Q: The target is elongation factor P from Petrotoga mobilis: MIDVGDLRKGDMIVYQNEMYRVIEANKHFMGRGSGLIRTRLKSVITGLIKEVSFSSGEKVEEADISFRKAQYLYNDGDHYYFMLLDTYEQYSLPAQELEDEKFYLTENLEVDLIFFNGNPVSIQLPTVVVLTVIDTEPNFKGNTVSGGGKPATLETGLKTTVPFFVERGQKIKVDTRTGDYLERA

The starting nanobody is: EVQLVESGGGVVQPGRSLRLSCAASGFFGFNSLFHWVRQAPGKGLEWIGNINFFGSTEYNPSLKSLVTISRDDSTNTLYLQMNSLRAEDTAIYYCARSRRRRGREVTIGDFTSWGKGTLVTVSS

Predicted structure:
Amino acid sequence: MIDVGDLRKGDMIVYQNEMYRVIEANKHFMGRGSGLIRTRLKSVITGLIKEVSFSSGEKVEEADISFRKAQYLYNDGDHYYFMLLDTYEQYSLPAQELEDEKFYLTENLEVDLIFFNGNPVSIQLPTVVVLTVIDTEPNFKGNTVSGGGKPATLETGLKTTVPFFVERGQKIKVDTRTGDYLERA
Amino acid sequence: EVQLVESGGGVVQPGRSLRLSCAASGFFGFNSLFHWVRQAPGKGLEWIGNINFFGSTEYNPSLKSLVTISRDDSTNTLYLQMNSLRAEDTAIYYCARSRRRRGREVTIGDFTSWGKGTLVTVSS
């Protein structure tokens, strides 16, 4: 347990059953002598940002979690393999842990490897990745009018909707949080 | 593949305590959430709470003082402890799994695996 007055950017805490990285912590002095610590907390798991004000003197639990820069190497169907950029040590994660993330992993992609109690447990993807379209079709004559785009399958198996001008073989930027097309790369 | 089997239901007298179990098979991942949900006769689903990979819990505020969720990693079992049971606690109790996603909150519609449920009847 640590005093909320000691929170700093980069600290890892537990709040309301969730692990957060403190991305902002500011003390605010109220005119009647009471104090607040206004924080912006980023979820380790979801990446969502929550603004939380703590009263001076409150305590929070520290989280034993760390991030290390790594590069995706390959998978063998059962495990995905990563190499730390500083030590070149290799770690693997079972495919079940990466059931969503696998759709964004290309060879040599830089990720954060997440450690809990010194063991690798998951990854954090960059917000944007570049993926190649391997299949898509124009449908300019069909009665498919439900949206402003067409389905596409990307090199990782990710399926998303792209603008009609996107063609097979093109590289596109994709939001790793939603799977959505952002722009041509 | 995650499969979930609830047990421990039955008829109990008002005022007594009951612990439900959920045997989970398969992978307990870093991003997994396990939930308890109940459905009283003729009513909609009511979320009770969840537990994450780290053992941290979140509860429906209206039930927070009445229930405790825990897990035993060695047996892959989740528990729902219910205290001071009342007739209104009569329901089918389900456990369910969801996976946290970046960019949004998880809702009941996001639950990917459900057990078949176990009936708890609180009656004199």

How does it sit?

A: All structures and binding effects here come from computation rather than measurement. Numbering runs sequentially along each chain. Binder F30 and F54 cover a hydrophobic patch around target I45, while binder R97 and R99 pair with an acidic helix around target E99.

Q: How would the binder fare with N31→L + R102→F + V106→P?

A: It is predicted to match the start, our baseline. No reliable pose emerges, so contacts cannot explain why.

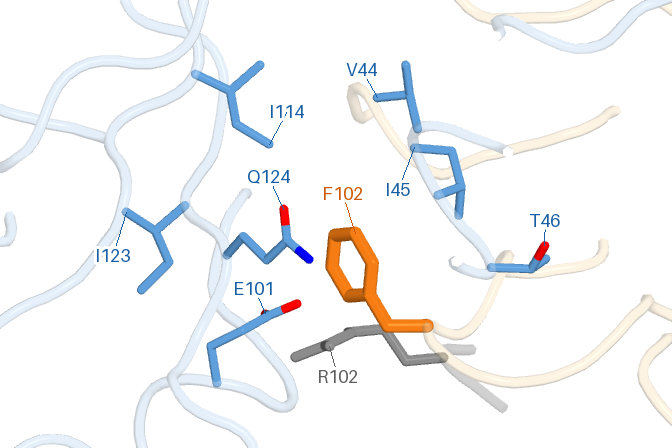
R102→F near target T46 and Q124, with the old side chain gray, the new orange and target residues blue. In every panel, a dashed line is a polar contact in that particular model; only those that persist from model to model count as bonds in the text.

Q: Does R102→F alone make a better binder?

A: No, predicted binding is similar. The pose changes, and this CDR3 residue trades target T46, L125 and R177 for hydrophobic F67 and I114.

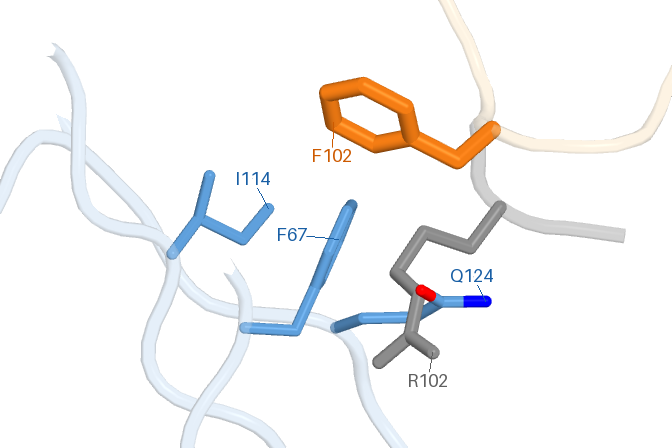
R102→F near target F67 and I114, with the old binder overlaid on the new pose.

Q: What happens with N31→W?

A: Modelled binding improves, making this the baseline. In CDR1, asparagine only grazed the target. Tryptophan packs against target I45, I114 and S122 and hydrogen-bonds to E101 and S122. Its broad ring and NH plausibly suit a greasy patch with a polar rim.

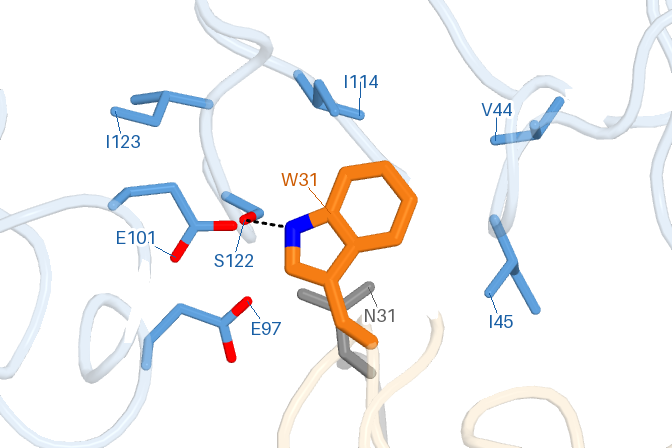
N31→W among target I45, E101, I114 and S122.

Q: Should S56→T bind worse than that?

A: No, about the same is expected, so serine stays. Both residues hydrogen-bond from CDR2 to target N17's backbone; threonine's added contact with target E18 brings no evident benefit.

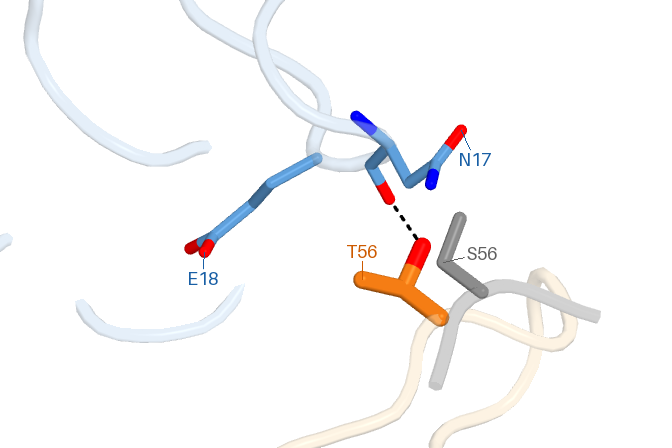
S56→T beside target N17 and E18.

Q: Could F28→I + W31→Y boost binding?

A: No, predicted binding falls. Binder position 28 makes no lasting contact either way. Tyrosine hydrogen-bonds to target I123's backbone but loses tryptophan's packing, a plausible cause that this pair cannot isolate.

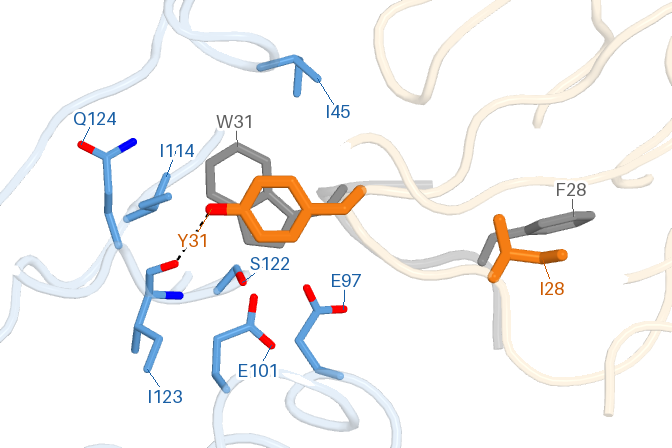
F28→I + W31→Y with target I45, I114 and I123.

Q: How would R102→Y + R104→N fare?

A: Better, by prediction, and both join the baseline. Tyrosine keeps contact with target Q124, leaves R177 and removes a positive charge near target K42. Asparagine brushes target T46, whereas its predecessor had no stable partner. Less repulsion may help, though neither swap earns separate credit.

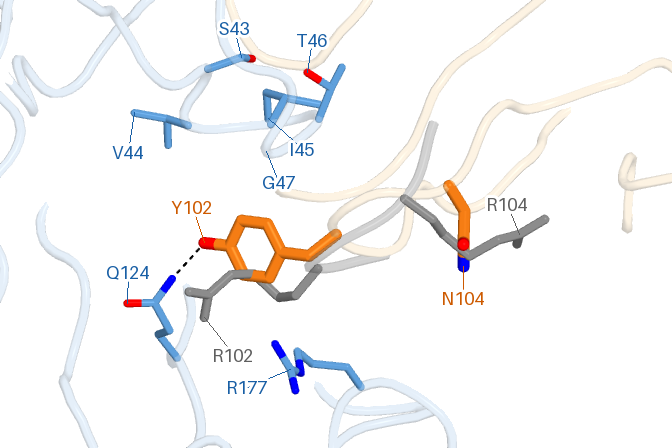
R102→Y + R104→N near target T46, Q124 and R177.

Q: Does W31→L + Y102→R make a better binder?

A: No, a far worse one is predicted. There is no dependable pose to interpret, though the swaps remove rings that rested against target I45, I114 and Q124.

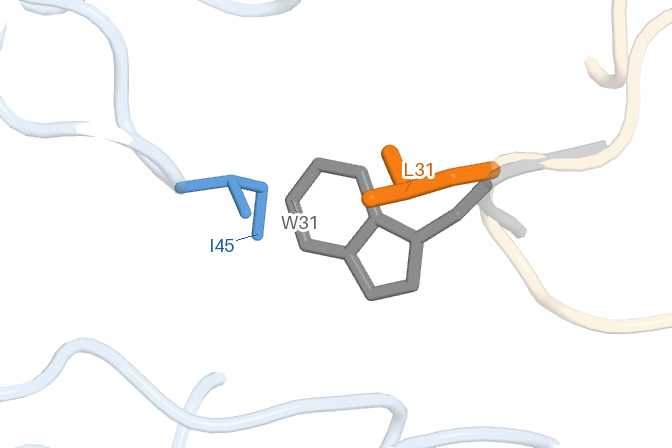
W31→L near target I45, with the old binder overlaid on the new pose.

Q: What happens with Y102→F + N104→R?

A: Computed binding deteriorates sharply. The pose shifts: binder residue 102 leaves target Q124, and binder W31 leaves target I45. The restored arginine skims target R177 and T178, so like charges may contribute.

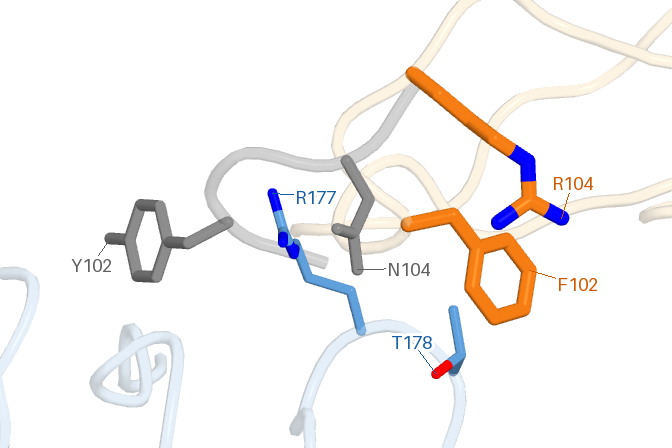
Y102→F + N104→R near target R177 and T178, with the old binder overlaid on the new pose.

Q: Should L33→E + E58→D + Y102→F bind worse?

A: No, slightly better is expected, and all three enter the baseline. Binder E33 now grazes target I45 and T46, position 58 still lacks a steady partner, and phenylalanine lies against target R177 as well as Q124. Credit cannot be divided, but tolerating phenylalanine here casts suspicion on the previous round's arginine.

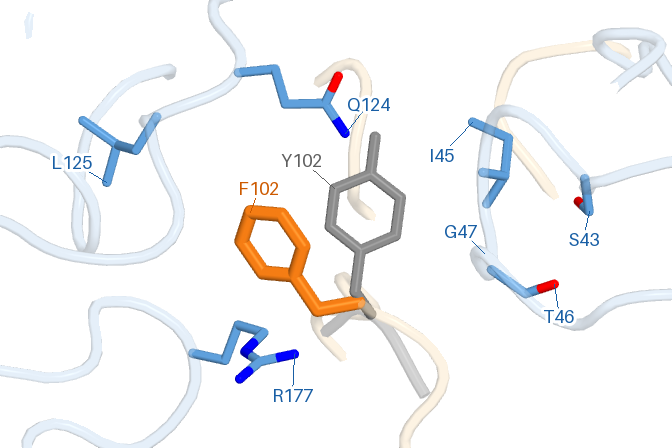
Y102→F near target Q124 and R177.

Q: Could F30→I + R97→N strengthen binding?

A: No, a large loss is predicted, with no trustworthy pose. Phenylalanine nestled among target I45, I65, I114, V121 and S122, and arginine formed a salt bridge with target E99. Isoleucine probably fills less of that patch, and neutral asparagine cannot pair charges.

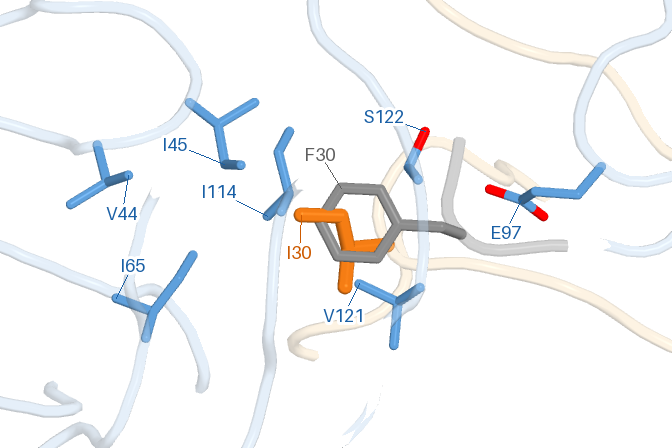
F30→I among target I45, I65, I114 and V121.

Q: How would F54→V + S56→Y + R97→T fare?

A: Far worse, in the predictions. The smaller valine keeps target M19 and F116 but loses V44, I45 and I65, while threonine gives up the salt bridge to target E99. Tyrosine spreads across target V14, N17, E18 and M19, apparently without compensating.

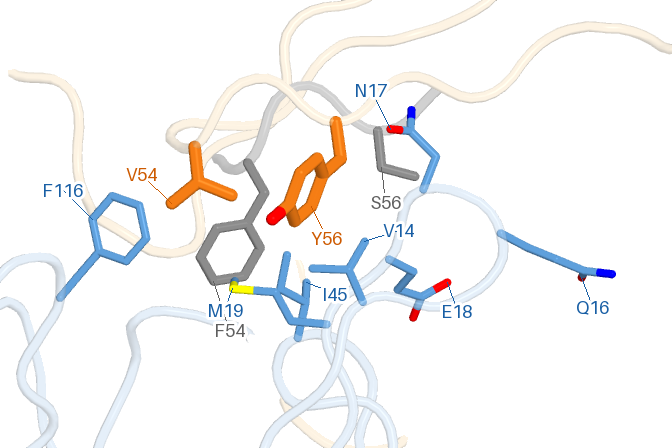
F54→V + S56→Y near target N17, M19, I45 and F116.

Q: Does W31→L alone improve the binder?

A: No, modelled binding is far weaker. Leucine only skims target I45, losing tryptophan's packing against target I114 and hydrogen bond to S122. Neighbouring binder F30 also loses target I65 and I114. Hydrophobicity alone seems insufficient here.

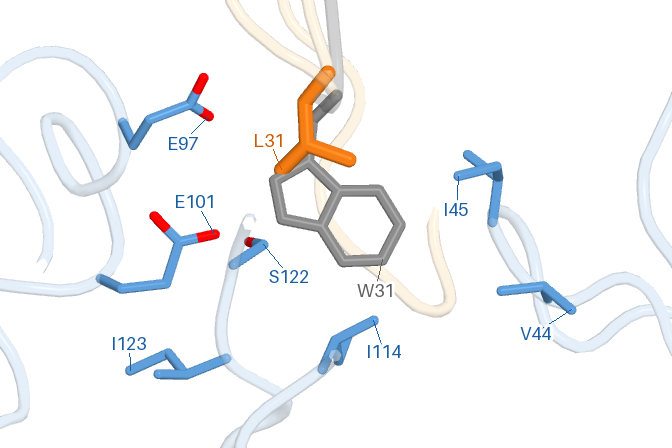
W31→L among target I45, I114 and S122.

Q: What happens with E33→L + N52→G + F102→R?

A: Predicted binding declines. Leucine and glycine both engage target N17, replacing glancing contacts around I45, and arginine keeps phenylalanine's partners, target Q124 and R177. Binder F30 and F54 both lose target I45, which may outweigh the new contacts.

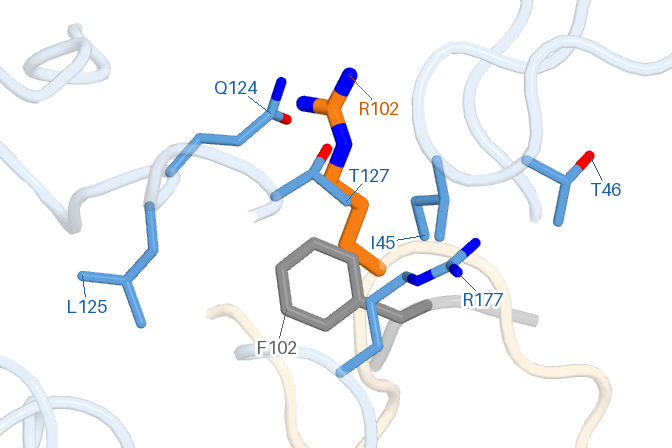
F102→R near target Q124 and R177.

Q: Should F27→T + N52→F bind worse than the baseline?

A: Yes, that is the prediction. Threonine hydrogen-bonds to target E97 but sacrifices the ring's packing along P94, Q96 and E97. Binder residue 52 settles against target I45 and T46, yet binder F102 loses its partners, so the losses seem to dominate.

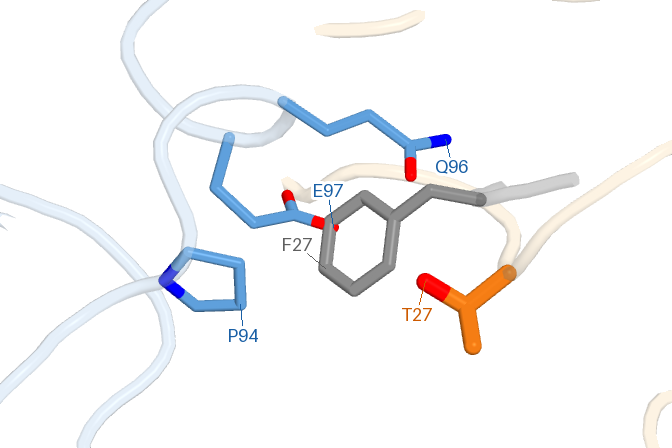
F27→T beside target P94, Q96 and E97.

Q: Could F34→Y boost binding?

A: Yes, computed binding improves, and it joins the baseline. Neither ring at this CDR1 position touches the target consistently, so contacts leave the gain unexplained.

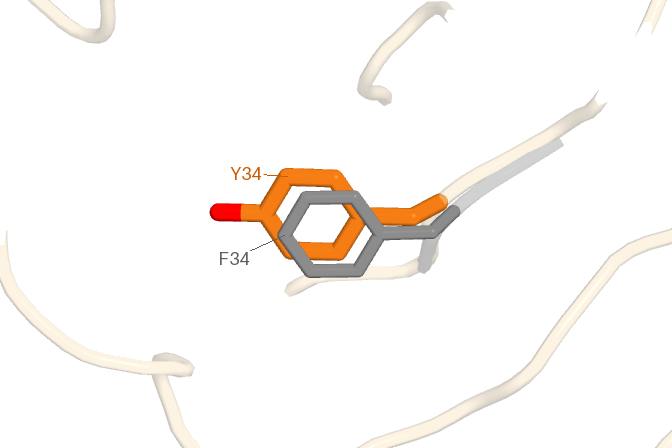
F34→Y, with no target residue close enough to draw.

Q: Which design is best overall?

A: The one carrying N31→W + L33→E + F34→Y + E58→D + R102→F + R104→N. It is predicted to bind far better than the start, with moderate confidence in its interface.

Its sequence is: EVQLVESGGGVVQPGRSLRLSCAASGFFGFWSEYHWVRQAPGKGLEWIGNINFFGSTDYNPSLKSLVTISRDDSTNTLYLQMNSLRAEDTAIYYCARSRRRFGNEVTIGDFTSWGKGTLVTVSS

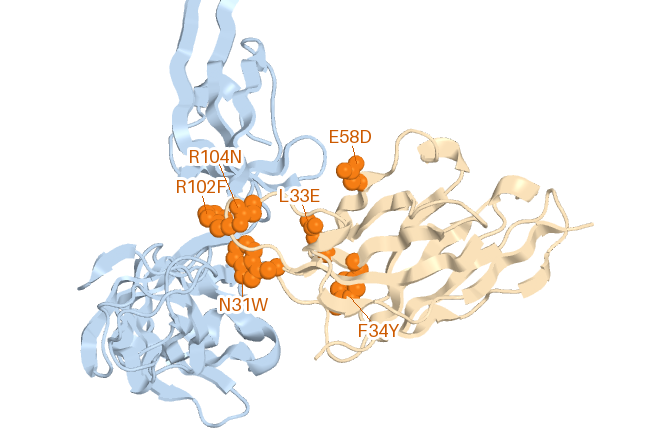
The final complex, with the target pale blue, the binder pale orange and changed side chains as orange spheres.

Q: What does this target want from a binder?

A: The predictions favor large aromatics at binder positions 30, 31 and 54, covering target I45, I65 and I114, flanked by binder F27 and F53. Tryptophan at 31 has the clearest support, combining packing with hydrogen bonds. They also favor matching local charge: binder R97 and R99 face the acidic helix, while neutral residues at 102 and 104 appear to suit the region near target K42 and R177. Tyrosine at binder 34 helps for unclear reasons.

Avoid shrinking the interface rings or removing binder R97, although most of that evidence comes from combined swaps. In these models, extra contacts at the edge do not rescue lost packing at the centre.